The surface that the nanobody covers in this exercise is a patch of β-strands and loops, with a little helix, on an OB-fold protein from Eggerthella. All structures and outcomes here come from computer prediction, not from bench experiments.

Target sequence: MVYHAWKYDDPSLSYNSYTVADLLNELEGNAMRAKDAHKNELVQLKGYIAGFDASGSYVTVGTSDRWSFDDVRCDIETDEQKAILSDHSVGDYICLQGKITMVGELLGYSMDIHRIL

Starting nanobody: QVQLQESGGGLVQAGGSLRLSCAASGNNISTYAVGWYRQAPGKEREFVAGINSDGSTRYADSVKGRFTISRDNAKNTVYLQMNSLKPEDTAVYYCAVEMRSPYRKGELDEYWGQGTQVTVSS

Residues are numbered sequentially along each chain, not by an antibody scheme, and replacements are always in the binder. Each mutant is built on, and compared with, the best design so far.

The first mutant, Ala33Gly in CDR1, ranks lower. Glycine removes a methyl group and loosens the backbone, but neither this mutant nor the starting design docks convincingly, so no contact explains the result.

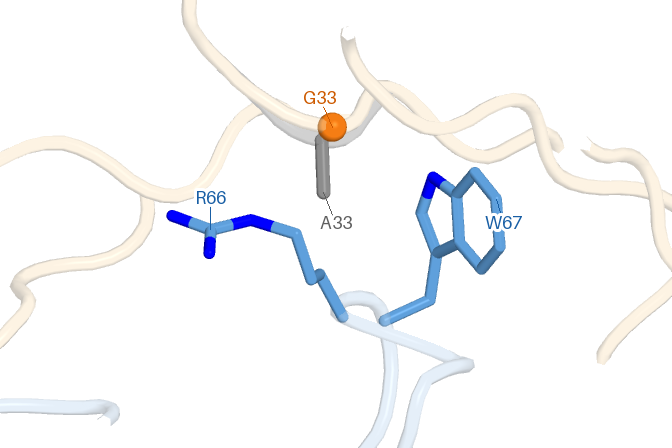
Ala33Gly is superposed near target Arg66 and Trp67, with the old side chain in gray, the new in orange and target residues in blue. Throughout, dashed lines are the polar contacts of just the one model drawn; the text goes by what most predictions agree on, which may be fewer bonds.

Glu98Asp, in CDR3, is predicted to be harmful. It keeps the charge on a shorter side chain, and the binder's placement remains uncertain.

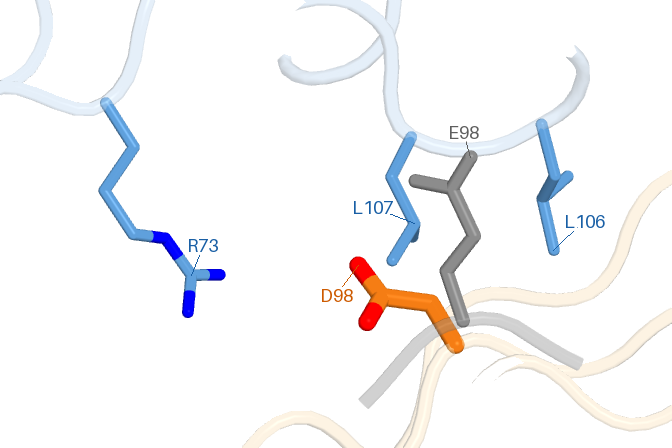
Glu98Asp is superposed near target Arg73, Leu106 and Leu107.

Arg100Ile, also in CDR3, lowers the predicted affinity. A long, positive side chain becomes branched and hydrophobic, again without a dependable model to interpret.

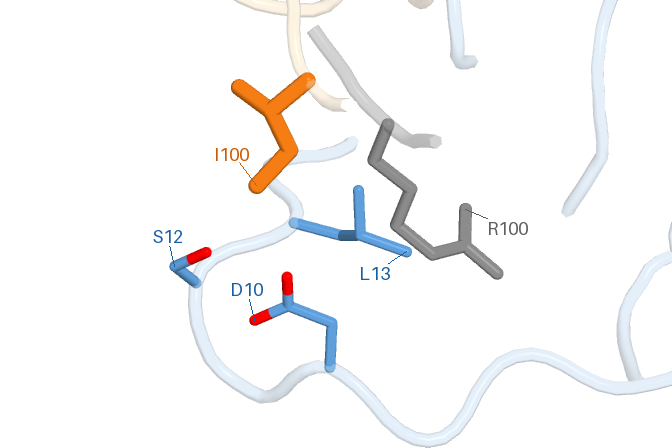
Arg100Ile is superposed near target Asp10, Ser12 and Leu13.

Gly35Ala in CDR1, with Arg100Thr and Leu108Phe in CDR3, is predicted to be deleterious. The complex is still undefined, and no single replacement can be blamed.

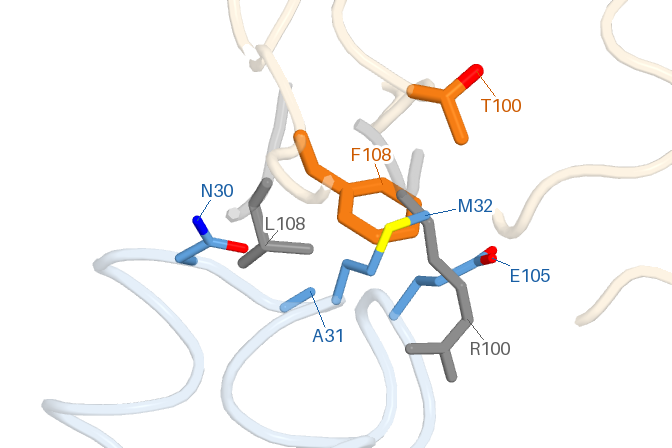
Leu108Phe and Arg100Thr are superposed near target Asn30, Ala31, Met32 and Glu105.

Gly50Asp and Ser56Arg in CDR2, combined with Arg100Glu, rank lower. Three positions change charge, yet no clear binding mode emerges, so the starting sequence stays.

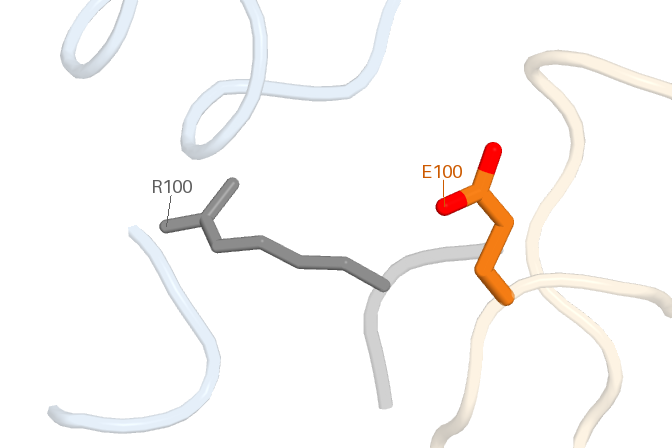
Arg100Glu is shown in a superposition, with no target residue close enough to draw.

With Asn52Phe in CDR2, the modelled interface improves. The binder now settles into a credible position, with its new ring against target Leu106 and Leu107. Covering these hydrophobic side chains plausibly provides a foothold, and this becomes the best design so far.

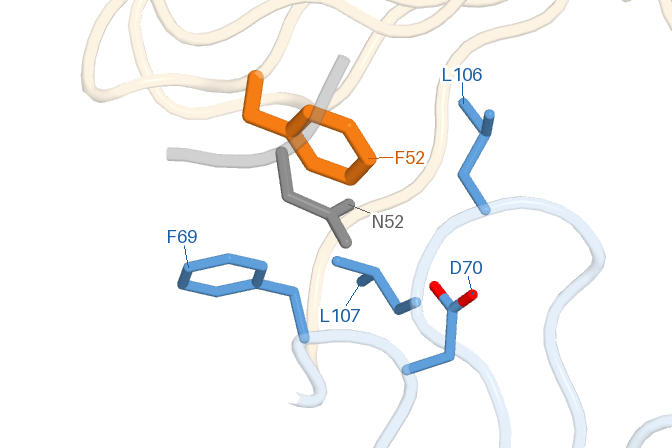
Asn52Phe is shown with target Phe69, Asp70, Leu106 and Leu107.

Leu108Trp is predicted to be harmful. The binder's leucine rests on target Met102, whereas with tryptophan the docking becomes unreliable again. The large indole may not fit there.

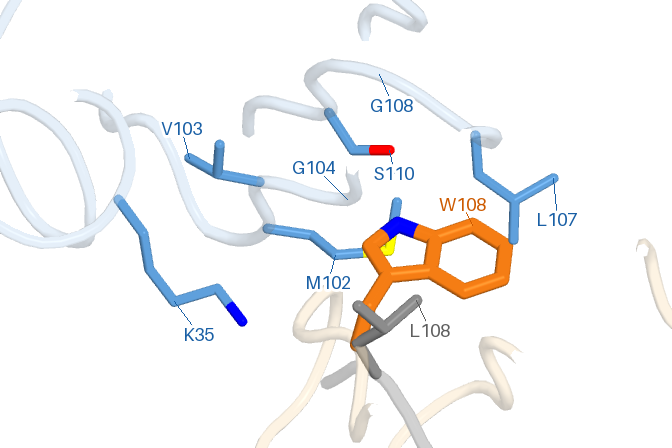
Leu108Trp is overlaid on the earlier complex near target Met102, Val103, Gly104 and Leu107.

Phe52Asn together with Leu108Ile ranks higher, and both are carried forward. The restored binder Asn52 lies against target Phe69 and hydrogen-bonds to Asp70, leaving the leucines that phenylalanine covered. Binder Ile108 reaches target Leu107 as well as Met102. Elsewhere, binder Arg58 gains contact with target Glu28 and a hydrogen bond to the Glu105 backbone, and the backbone of binder Gly106 bonds to target Lys39. A salt bridge from binder Glu110 to target Lys35 disappears. This mutant differs from the start only by Leu108Ile, so that replacement accounts for the net advance, probably through a better-fitting shape.

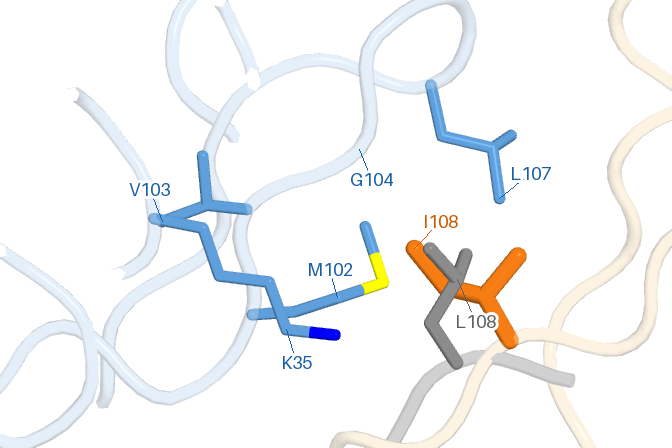
Leu108Ile is shown with target Lys35, Met102, Val103, Gly104 and Leu107.

For Ser56Asn, Glu98Asp and Met99Leu together, predicted affinity is far lower. The model can no longer place the binder reliably. Binder Ser56 and Met99 only graze target Phe69 and Leu107, respectively. Binder Glu98, however, lies along target Gly104, Leu106 and Leu107 and hydrogen-bonds to the backbone of Glu105, Leu106 and Leu107. Aspartate may be too short for this, which fits its earlier result alone, though the other replacements could contribute.

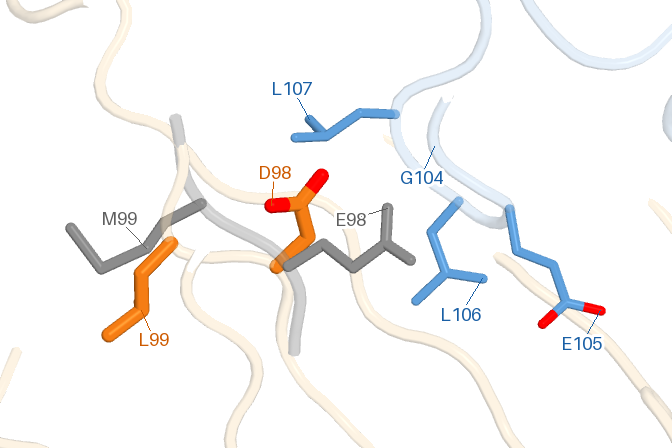
Glu98Asp and Met99Leu are overlaid on the earlier complex near target Gly104, Glu105, Leu106 and Leu107.

Arg100Asp is predicted to be strongly deleterious. Binder Arg100 sits close to the like charge of target Arg73, so an acid might look attractive. But the arginine also packs against target Arg73 and Met102 and hydrogen-bonds to Ser110, and with aspartate no stable placement is found. Its reach and bonding apparently outweigh the repulsion.

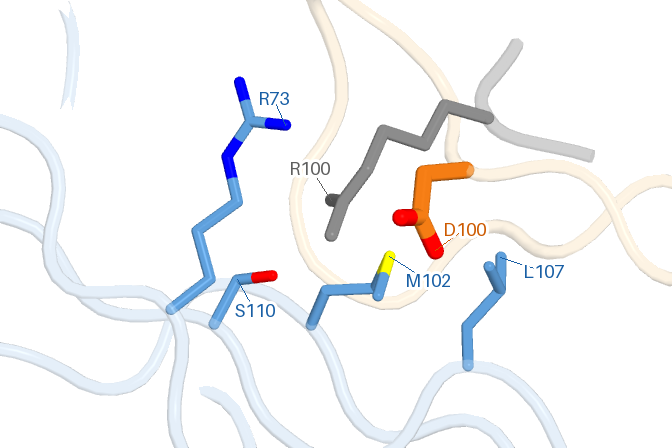
Arg100Asp is overlaid on the earlier complex near target Arg73, Met102 and Ser110.

Gly106Tyr, in CDR3, is predicted to be beneficial. The backbone hydrogen bond to target Lys39 survives, while the new side chain packs against target Thr101 and Asp112 and hydrogen-bonds to the latter. Binder Arg58 loses touch with target Glu28, but covering more strand surface with a polar-tipped ring seems to compensate. The tyrosine is kept.

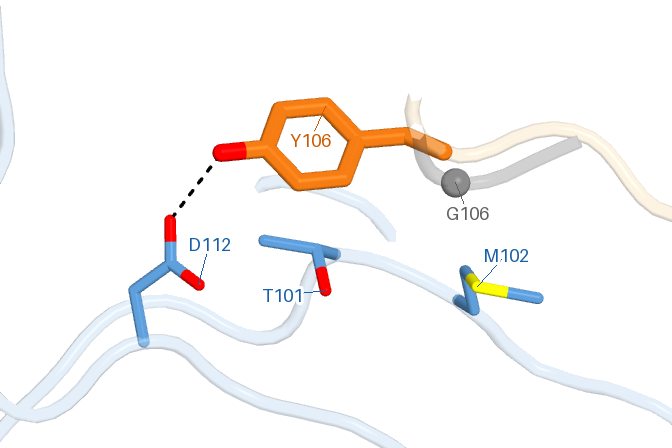
Gly106Tyr is shown with target Thr101, Met102 and Asp112.

Glu107Asp, next along CDR3, ranks lower. The binder's glutamate forms a salt bridge with target Lys39, whereas aspartate merely brushes target Met102. Binder Tyr37 also loses contact with target Leu106. The same charge is presumably of little use without the length to reach the lysine.

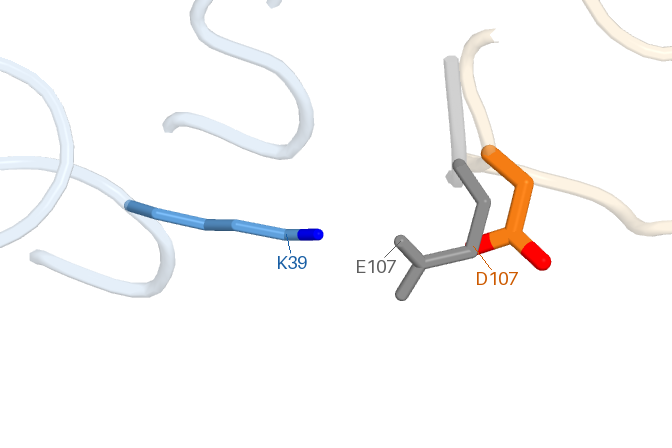
Glu107Asp is shown with target Lys39.

With Gly50Asp alone, the modelled interface deteriorates sharply. Binder Gly50 makes only glancing contact with target Phe69, and the mutant has no trustworthy docking. An added side chain may crowd this spot, and an acid could be repelled by nearby target Asp70 and Glu105.

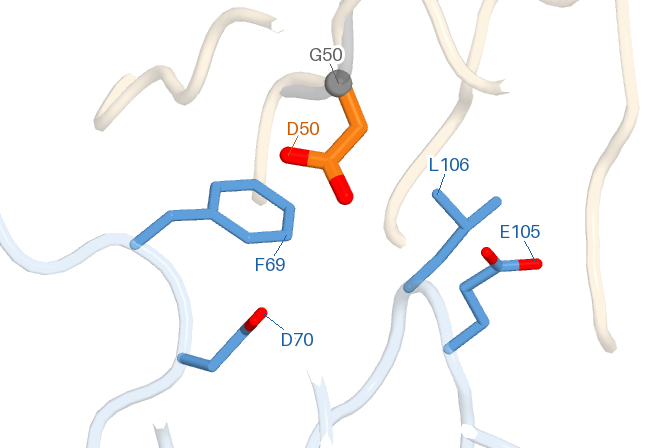
Gly50Asp is overlaid on the earlier complex near target Phe69, Asp70, Glu105 and Leu106.

Asn52Tyr is predicted to be very harmful. The residue leaves target Phe69 to pack on Leu106 and bond to its backbone. Binder Arg45 gains a salt bridge with target Glu105, but binder Tyr37 loses its hydrogen bond to that glutamate, and binder Ala33 comes off target Leu107. Phenylalanine here helped a binder with no settled position, whereas a ring may now disturb an established fit. The extra hydroxyl could also matter.

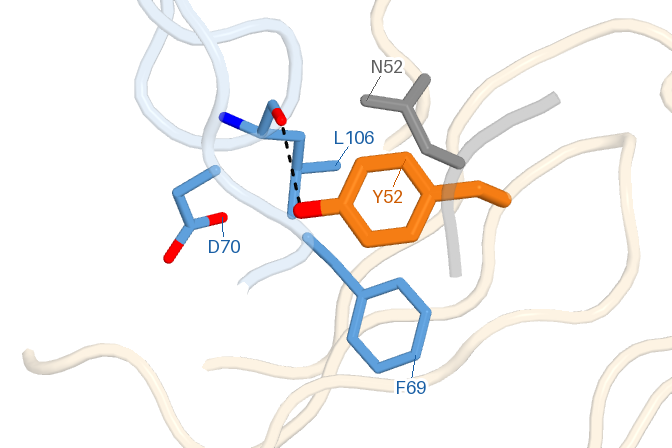
Asn52Tyr is shown with target Phe69, Asp70 and Leu106.

Ser56Trp is predicted to be neutral. Tryptophan lies against target Phe69, which serine hardly reaches, so there is room for bulk, but this contact brings no evident gain. Serine stays.

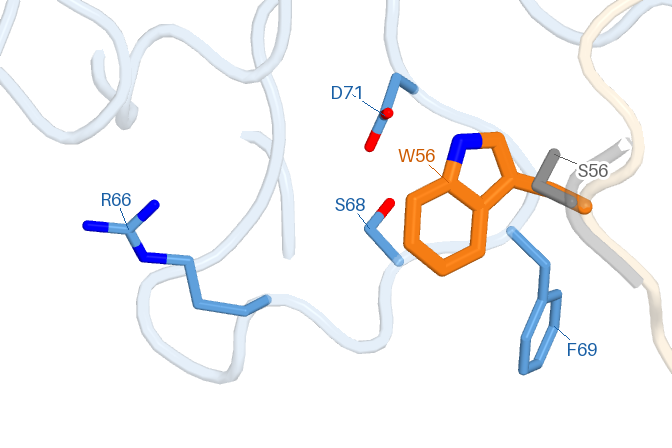
Ser56Trp is shown with target Arg66, Ser68, Phe69 and Asp71.

Glu98Lys with Arg100Tyr ranks far lower. The binder's position becomes uncertain once it gives up both the glutamate's bonds to the target Glu105–Leu107 backbone and the arginine's contacts with target Arg73, Met102 and Ser110. Lysine cannot accept hydrogen bonds as a carboxylate does, though the two effects cannot be separated.

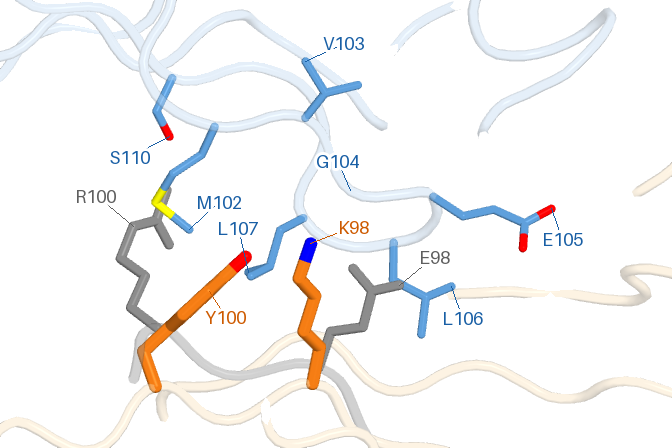
Arg100Tyr and Glu98Lys are overlaid on the earlier complex near target Met102, Glu105, Leu106, Leu107 and Ser110.

Val34Thr in CDR1, with Ser56Ile and Arg58Lys in CDR2, is predicted to be helpful, and all three are kept. Binder Thr34, like valine, only skims target Leu106. Binder Ile56 spreads across target Trp67, Ser68 and Phe69, and binder Asp54 now meets Trp67 too. Binder Lys58 retains arginine's contact with target Phe69 and salt bridge with Asp70, drops the bond to the Glu105 backbone, and adds a salt bridge with Glu28. Broader packing and the extra charge pair are plausible reasons, but none of these replacements is tested alone.

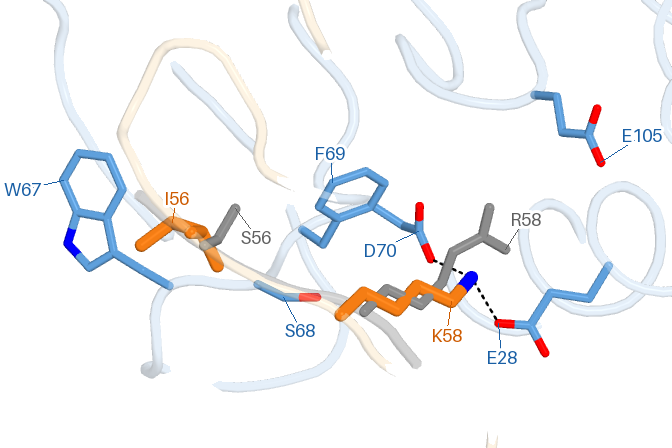
Arg58Lys and Ser56Ile are shown with target Glu28, Trp67, Ser68, Phe69, Asp70 and Glu105.

This last mutant is the best overall, carrying Val34Thr, Ser56Ile, Arg58Lys, Gly106Tyr and Leu108Ile. It ranks far above the start, although its modelled interface is only moderately confident.

Final nanobody: QVQLQESGGGLVQAGGSLRLSCAASGNNISTYATGWYRQAPGKEREFVAGINSDGITKYADSVKGRFTISRDNAKNTVYLQMNSLKPEDTAVYYCAVEMRSPYRKYEIDEYWGQGTQVTVSS

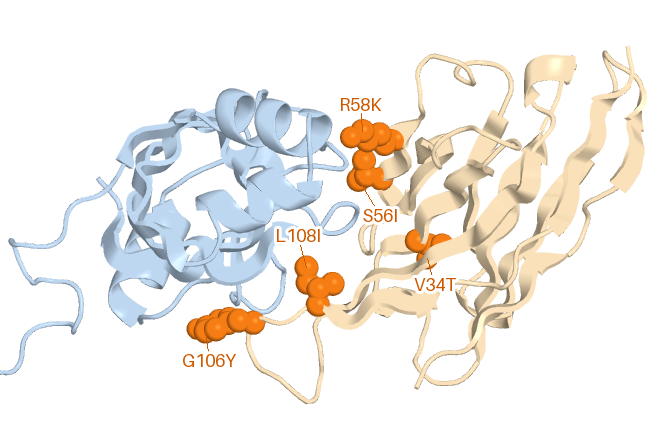
The whole final complex has the target in pale blue, the binder in pale orange, and side chains that differ from the start as orange spheres.

The predictions favor a binder that holds the target's Glu105–Leu107 loop. Glutamate at binder position 98 bonds to its backbone, Ala33 and framework Phe47 supply hydrophobic cover, and framework Tyr37 bonds to the target's Glu105. Beside the loop, target Met102 and Leu107 suit a branched aliphatic side chain at binder position 108. Along the strands, the models prefer arginine at binder position 100, reaching target Ser110, and tyrosine at 106, reaching target Thr101 and Asp112. Glutamate at binder position 107 pairs with target Lys39. Against the target's Trp67–Asp70 loop, they favor asparagine at binder position 52 and, as part of a combination, isoleucine at 56 and lysine at 58, the latter bridging target Glu28 and Asp70.

The same predictions argue against shortening either of those binder glutamates, replacing binder Arg100 merely to relieve a charge clash, or putting an acid at position 50. They also disfavor a large ring at binder position 108, or tyrosine at 52 once Ile108 is in place.